Fitting a minibinder to a Rickettsia cyclo-ligase

The chemical problem at this site is that oily and polar groups lie side by side. The target, 5-formyltetrahydrofolate cyclo-ligase from Rickettsia, presents aromatic rings and leucines among lysines, hydroxyls and exposed backbone. A binder has to cover the greasy parts without leaving the polar ones short of partners.

Target sequence: MGMTVIMNKQELRIYFKDLLIKTQEKITSGLVRHSLISKISHLLKKLEIQTVGLYYPLKYEINLLEITNLHPEIKFFLPKIIKNEIQYCPYHYKDSLALGNFKTFEPINNDLFIPELVIIPGLAFSSDGYRLGYGKGHFDQYLNNNPNILTAGVCLKEQLINNFPVESHDIKLKFVISV

Starting binder, 72 residues: QSVEYEIKLDQEEALELVEKIQELFEEEGSKGGSKVKFKFKPNDNRIIVTLNGKLSPEVEEKLKEIFEEAEQ

Computed backbone of the complex, before any changes:
């Protein structure tokens, strides 16, 4: 008899971090990146979005930054951590980024903006829109403070799960796009 | 004086380079003015390393080794 173990959020984070290490080649694949960008571009056009918050990709996140060259009519923004909170600052295709406090690169421009739609990474997503993050809560805090922002989670299909623990403060994303 | 190095590296390689250079400067301690800054152009896969101030010959030699290794 097989026993199904229900994982808590911390156990799921460990599981999906291991999964992402094993899928590194897929995460860095040009085919996967371009497929995801194509789906995102379709959504942006359909919704007539003019301002988009991207993310700066961590080691195991799909790098979407070339999308900034594909849509010159759209203003793109990258997050910066200011006083332990996410703020979005303008980013253009050829911009340099500066080293930030968490060994990540950040936009140099300090103009703050609230985008119409934000693209959000995570360790895992449910098909109904819940996101499992790294446990710091920065995106959840930002979205709670800015409830009118449209949200799109992005991931590999391997990062979709049907069930995981959802708490009352968890934010349900409007869209989840997988490849 | 300010010296600037530009190296073609993807994001992961650039972060590895940053770590090696930061460890070098941490090990050698502050020498009253030597500073390093990093900028990255993610769509060009290029990291820009800016050095301000005098470097000791030992630090300069180790830094050259780090850059040569990264450019292989």
């Amino acid at each position: 008899m097989g026993m199904t173990v229900i994982m808590n959020k911390q156990e799921l984070r460990i599981y999906f971090k291991d999964l992402l290490i094993k899928t590194q080649e897929k995460i860095t694949s040009g085919l996967v990146r371009h497929s995801l960008i194509s789906k995102i571009s379709h959504l942006l056009k359909k919704l007539e979005i003019q301002t988009v918050g991207l993310y700066y990709p961590l080691k195991y996140e799909i790098n979407l930054l070339e999308i900034t060259n594909l849509h010159p009519e759209i203003k793109f923004f990258l997050p910066k951590i200011i006083k332990n909170e996410i703020q979005y600052c303008p980013y253009h295709y050829k911009d340099s980024l500066a080293l930030g406090n968490f060994k990540t690169f950040e936009p140099i421009n300090n103009d703050l903006f609230i985008p119409e739609l934000v693209i959000i990474p995570g360790l895992a997503f449910s098909s109904d829109g819940y996101r499992l993050g790294y446990g710091k809560g920065h995106f959840d805090q930002y979205l709670n403070n800015n409830p009118n922002i449209l949200t799109a989670g992005v991931c590999l299909k391997e990062q979709l799960i049907n069930n995981f623990p959802v708490e009352s403060h968890d934010i349900k994303l409007k869209f989840v796009i997988s490849v | 004086q300010s010296v600037e190095y530009e190296i073609k590296l993807d994001q992961e390689e650039a972060l590895e380079l940053v770590e090696k250079i930061q460890e070098l400067f941490e090990e050698e301690g502050s020498k009253g003015g030597s500073k390093v800054k990093f900028k990255f152009k993610p769509n060009d896969n290029r990291i820009i390393v800016t050095l301000n101030g005098k470097l000791s010959p030992e630090v300069e030699e180790k830094l050259k080794e780090i850059f040569e290794e990264a450019e292989q």

The structures and binding outcomes here are all predictions, with no experimental affinity data behind them. At the start, the binder's second strand pairs with the target backbone at L97 and L99, the following loop reaches target Y91 and Y93, and its first helix lies across target Y56 and F105. Each step changes the best binder so far, which I call the template, and is judged against it.

The first step is Q11→V/F40→W/N43→D. Helix residue Q11 hydrogen-bonds to target Y56 and the P57 backbone, strand residue F40 rests against target F105, and loop residue N43 bonds to target Y91 and the Y93 backbone. In this model, the changes appear to leave the binder worse at binding, and the template stays. The variant has no reliable placement. Lost hydrogen-bond donors or an oversized ring could each be responsible.

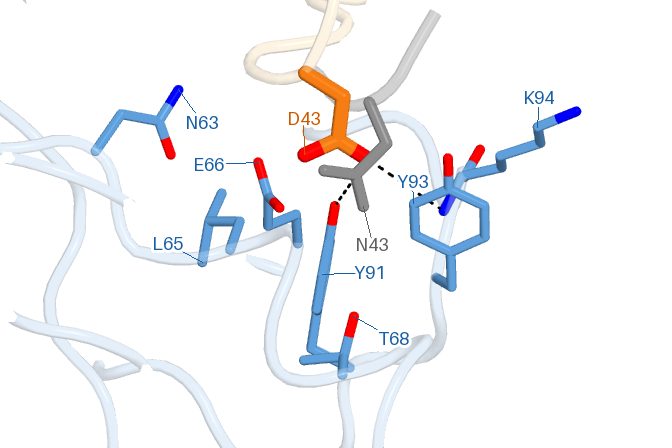
N43→D near target L65, Y91 and Y93, with the old side chain gray, the new one orange and target residues blue. Dashes in these pictures mark polar contacts in a single prediction; a bond that most other predictions lack is treated as absent in the text.

Consider E12→H/F38→L/F40→L. Helix residue E12 forms a salt bridge with target K59, while the strand phenylalanines F38 and F40 touch target L99 and F105, respectively. The combination tends to worsen predicted binding and is dropped. Its position on the target is uncertain. Leucine is still oily, but perhaps too small to replace those broad rings, and the charge pair is sacrificed too.

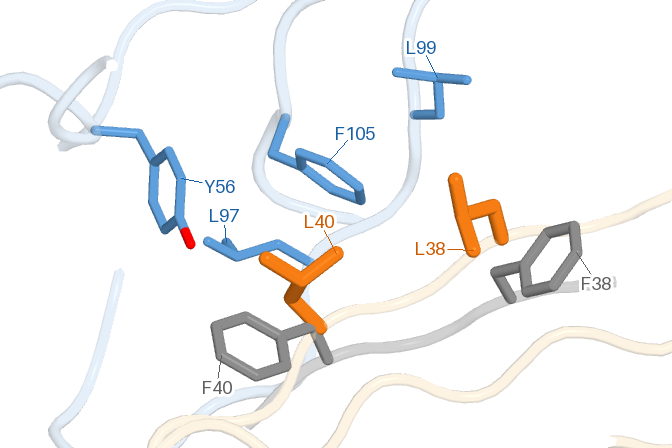
F40→L and F38→L beside target Y56, L97, L99 and F105.

Next comes L15→N/I47→L. L15, on the first helix, leans on target F105, which I47 on the third strand only grazes. This variant is predicted to engage the target far more strongly and becomes the template. L47 remains marginal, but N15 hydrogen-bonds to target Y56 and the P57 backbone. Binder V18 and F38 now reach target F105, and binder E26 pairs with target K103. Meanwhile the binder gives up the Q11 bond to target Y56, the E12 bridge to K59 and the K39 contact with S96. I suspect the short amide lets the helix settle more snugly, though neither change is tested alone.

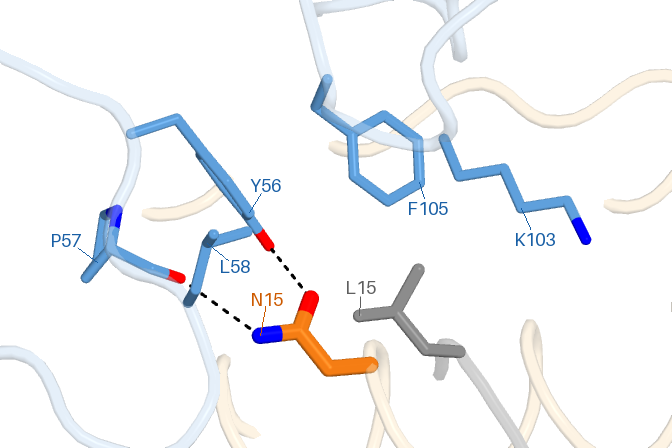
L15→N among target Y56, P57, L58, K103 and F105.

In E12→H/K39→M/K41→L, the old glutamate now touches target T28, and the strand lysines touch target A98 and I108 (K39) and S96 (K41). When binding is assessed, the variant is expected to hold about as strongly as the template, which is retained. H12 bonds to target Q24 and touches K59, M39 skims the surface, L41 still meets S96, and binder D44 gains a salt bridge to target K94. These may simply be even trades at tolerant positions.

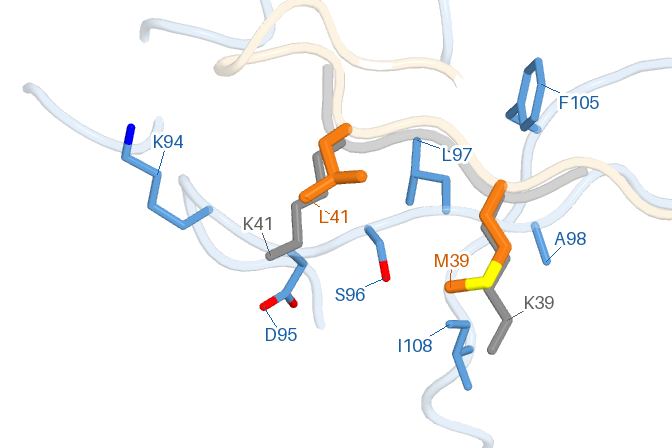
K39→M and K41→L alongside target S96, A98 and I108.

V18→W/P42→K alters a helix valine that sits against target L99 and F105, and a loop proline nestled among target L65, Y91 and L97. The prediction is a far poorer binder, so the template stands. No convincing complex emerges. Tryptophan may overfill the valine's space, while lysine would bring charge to an oily patch and loosen the loop.

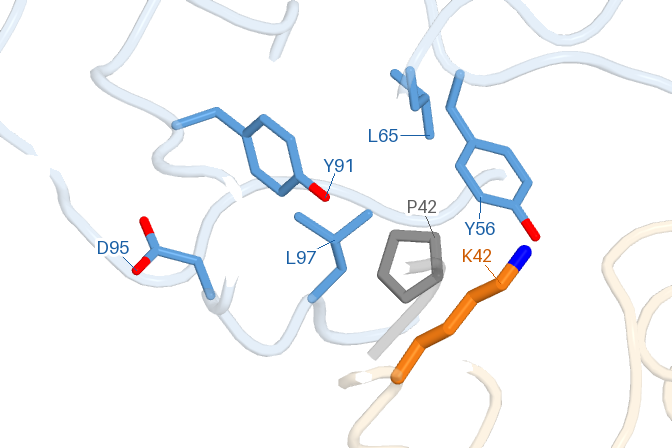
P42→K near target L65, Y91 and L97, with the variant superimposed on the template's pose.

E23→D shortens an acidic residue on the first helix that has no persistent contact with the target. In the model, this leaves binding about where it was, and the change is not kept. Aspartate finds no partner either, which presumably explains the indifference.

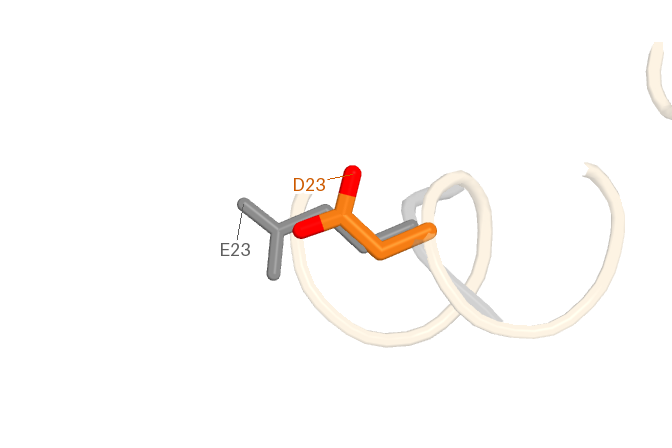
E23→D, with no target residue near enough to draw.

Take Q11→L/K35→R/K41→R. Q11 lies against target Y56 and P57 and still bonds to the P57 backbone, K35 on the second helix is off the interface, and K41 touches target S96. Together the changes improve predicted binding, and all are carried forward. L11 keeps the contact with both rings without the hydrogen bond, R35 stays clear, and R41 still meets S96. With binder N15 serving the polar groups nearby, an oily residue may suit position 11, although the arginines could contribute.

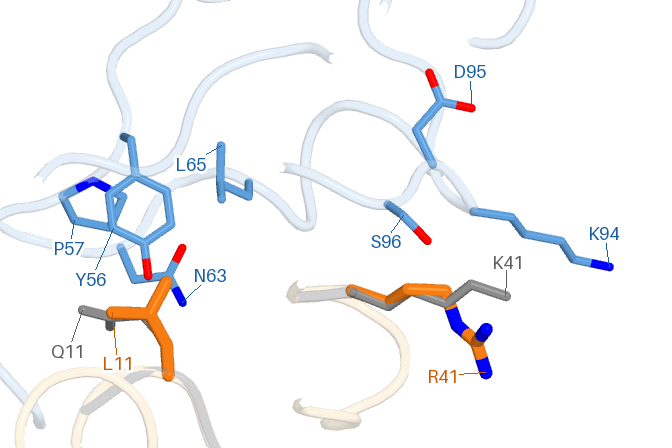
Q11→L and K41→R with target Y56, P57 and S96.

The next step is N15→I/E26→Y/F38→K. N15 bonds to target Y56, E26 pairs with target K103, and F38 covers target L99 and F105. The variant is computed to engage the target far less strongly, and it is set aside. It cannot be placed with confidence. A hydrogen bond, a salt bridge and an aromatic contact are all put at risk, so I cannot apportion the damage.

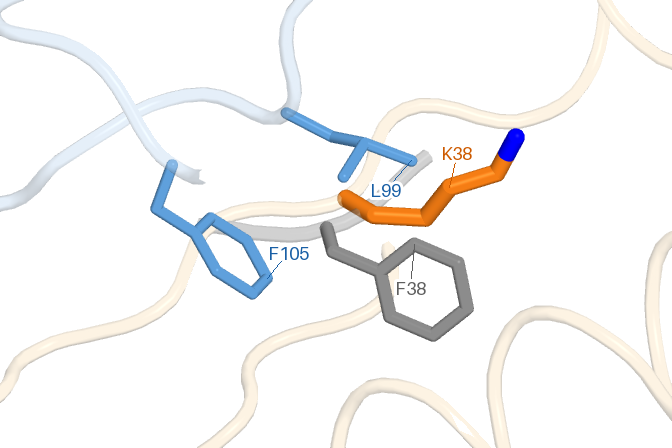
F38→K next to target L99 and F105.

N43→A trims a loop residue that, in this template, hydrogen-bonds to target T68 and Y91 and to the backbone of L65 and Y93. Assessed for binding, the variant is predicted to hold more strongly, and it becomes the template. A43 simply rests against target Y93 and K94. Here the credit belongs to a single change. Perhaps the amide's bonds never repaid the cost of stripping away its water, and a methyl group fits more cheaply.

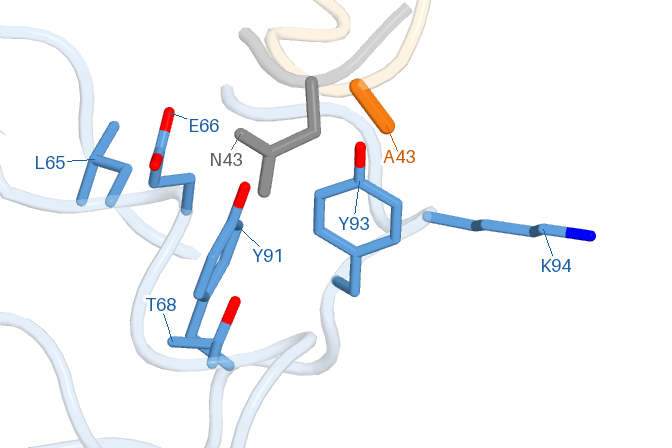
N43→A among target L65, T68, Y91, Y93 and K94.

V18→L/F40→D changes the valine against target L99 and F105, and the phenylalanine that now touches both target Y56 and F105. The result is likely a far poorer binder than the template and goes no further. The model finds no dependable arrangement. Burying a carboxylate between aromatic rings should be costly, and leucine may also crowd position 18.

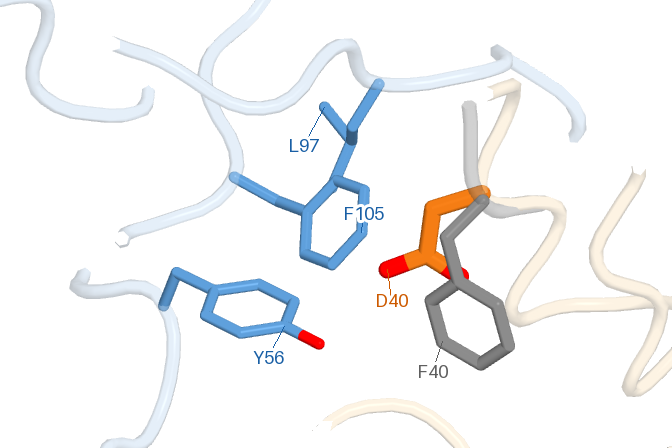
F40→D beside target Y56, L97 and F105, with the variant overlaid on the template's pose.

Then comes A14→T/Q22→L/R46→V. Neither A14 on the first helix nor R46 on the third strand holds a steady contact, and Q22 only brushes target L99 and K103. In this model the binder appears better at binding, and the changes enter the template. T14 reaches target F105, L22 lies along target K103, and V46 remains out of contact. The helix plausibly gains by covering more ring surface and the lysine's hydrocarbon stem, while valine might steady the strand.

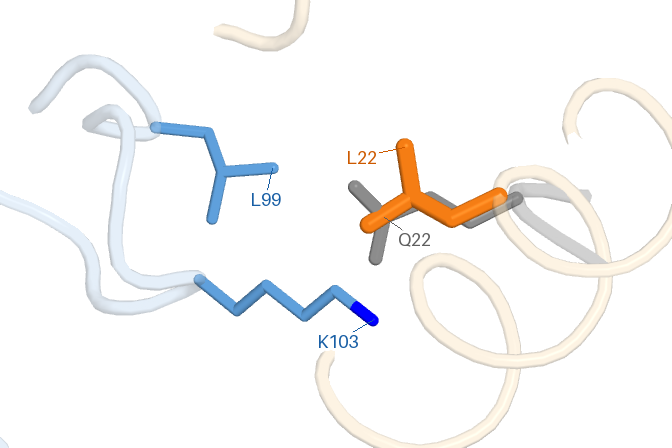
Q22→L near target L99 and K103.

Consider L11→F/N15→L/A43→S. L11 touches target Y56 and P57, N15 hydrogen-bonds to those same residues, and A43 meets target Y93 and K94. This set greatly worsens predicted binding and is discarded. No binding mode is well defined. Losing the amide at 15 would fit the earlier pattern, but the bulkier ring at 11 and the hydroxyl at 43 remain suspects.

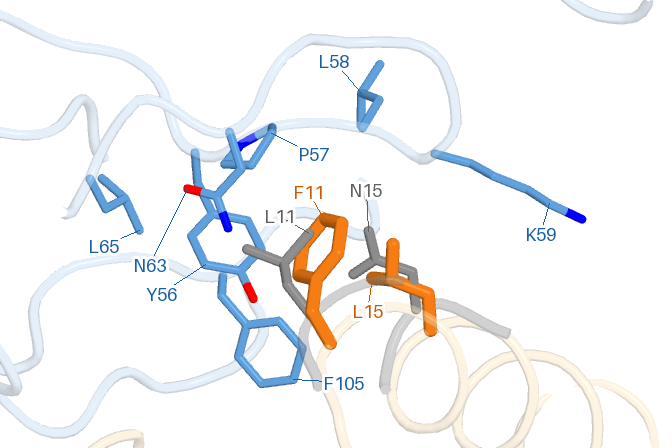
N15→L and L11→F around target Y56, P57 and F105.

N15→M/K39→M/F40→Q replaces that same asparagine, the lysine touching target I108, and the ring between target Y56 and F105. The variant is predicted to engage the target less strongly, so the template is unchanged. M15 touches target F105 instead of making the asparagine's bonds, and M39 still meets I108. Q40 keeps the backbone pairing and both aromatic neighbours, and bonds to Y56. Binder L11 gains target N63, while V18 loses target L99. Since methionine at 39 was tolerated earlier, positions 15 and 40 are the likelier causes.

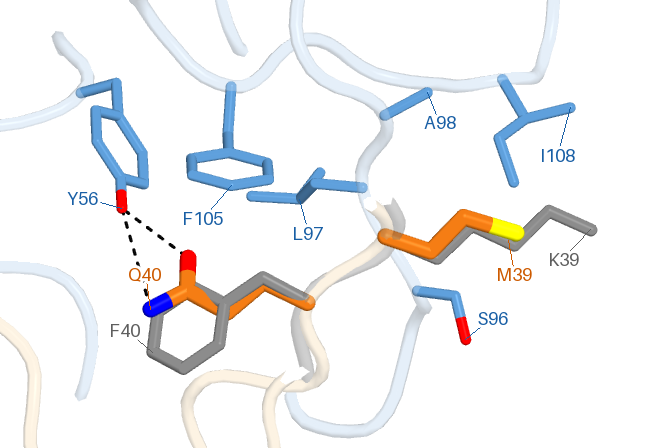
F40→Q and K39→M by target Y56, L97, F105 and I108.

F67→I swaps a residue on the third helix that has no lasting contact with the target. Its computed binding is about as strong as the template's, and F67 stays. Isoleucine is likewise off the interface, so the target probably senses little difference.

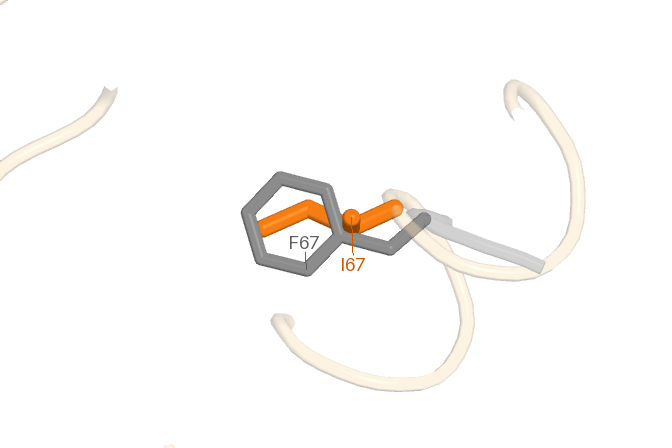
F67→I, with no target residue within drawing range.

E12→S/E26→I/F38→E removes the glutamate touching target T28, the glutamate paired with target K103, and the ring over target L99 and F105. The prediction is a much poorer binder, which is not adopted. Its docking is unresolved. Either charge at 38 has now accompanied a large loss, as expected for an oily patch, but E26 was replaced both times too.

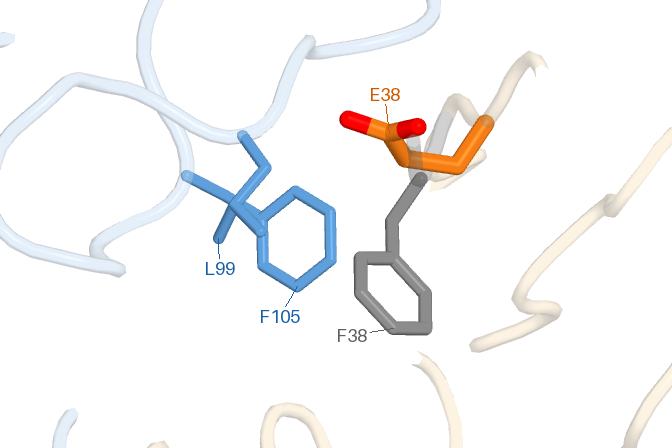
F38→E facing target L99 and F105.

K39→L/D44→E changes the strand lysine beside target I108 and a loop aspartate with no steady partner in this template. In the model, the binder appears no better or worse at binding, and the template is kept. L39 touches target S96 and A98, and E44 stays free. Position 39 again seems to trade one peripheral contact for another.

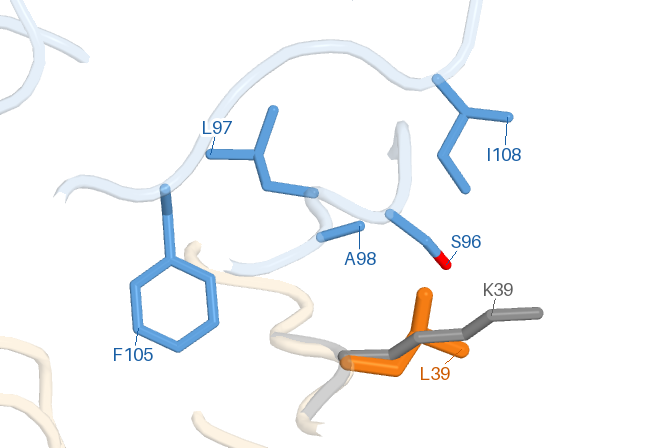
K39→L near target S96, A98 and I108.

The best design is therefore the template completed by A14→T/Q22→L/R46→V, which also carries L15→N/I47→L, Q11→L/K35→R/K41→R and N43→A. It is predicted to bind far better than the starting binder, with a confidently modelled interface.

Final binder: QSVEYEIKLDLEETNELVEKILELFEEEGSKGGSRVKFKFRPADNVLIVTLNGKLSPEVEEKLKEIFEEAEQ

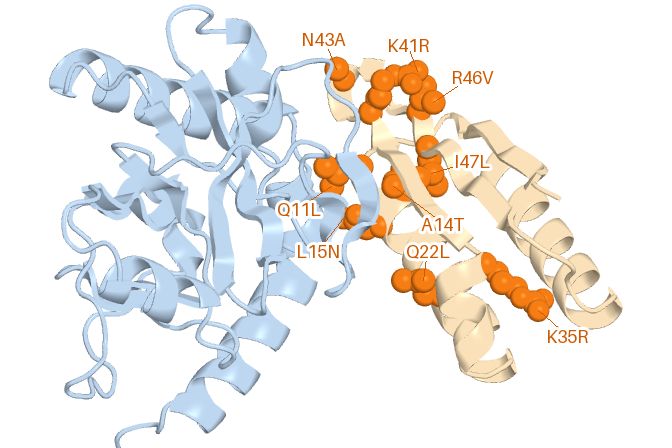
The final complex, with the target pale blue, the binder pale orange and side chains that differ from the start shown as orange spheres.

For this target, the predictions favor a binder strand paired with the backbone of target L97 and L99, with phenylalanines at 38 and 40 covering target L99, F105 and Y56. On the helix, they favor a short amide at 15 for target Y56 and the P57 backbone, leucine at 11 against those rings, and compact residues, T14 and V18, beside target F105. Binder L22 and E26 suit the stem and charge of target K103. In the loop, they favor proline at 42 against target L65 and L97, and alanine over asparagine at 43. Binder positions 12, 39, 41 and 44 look more forgiving, as do 23 and 67 away from the interface.

The changes to avoid appear to be charge at 38, 40 or 42, other substitutes for the phenylalanines, extra bulk at 18 and an oily residue at 15. Each warning rests on changes made in combination, so it is a lead to test rather than an isolated effect.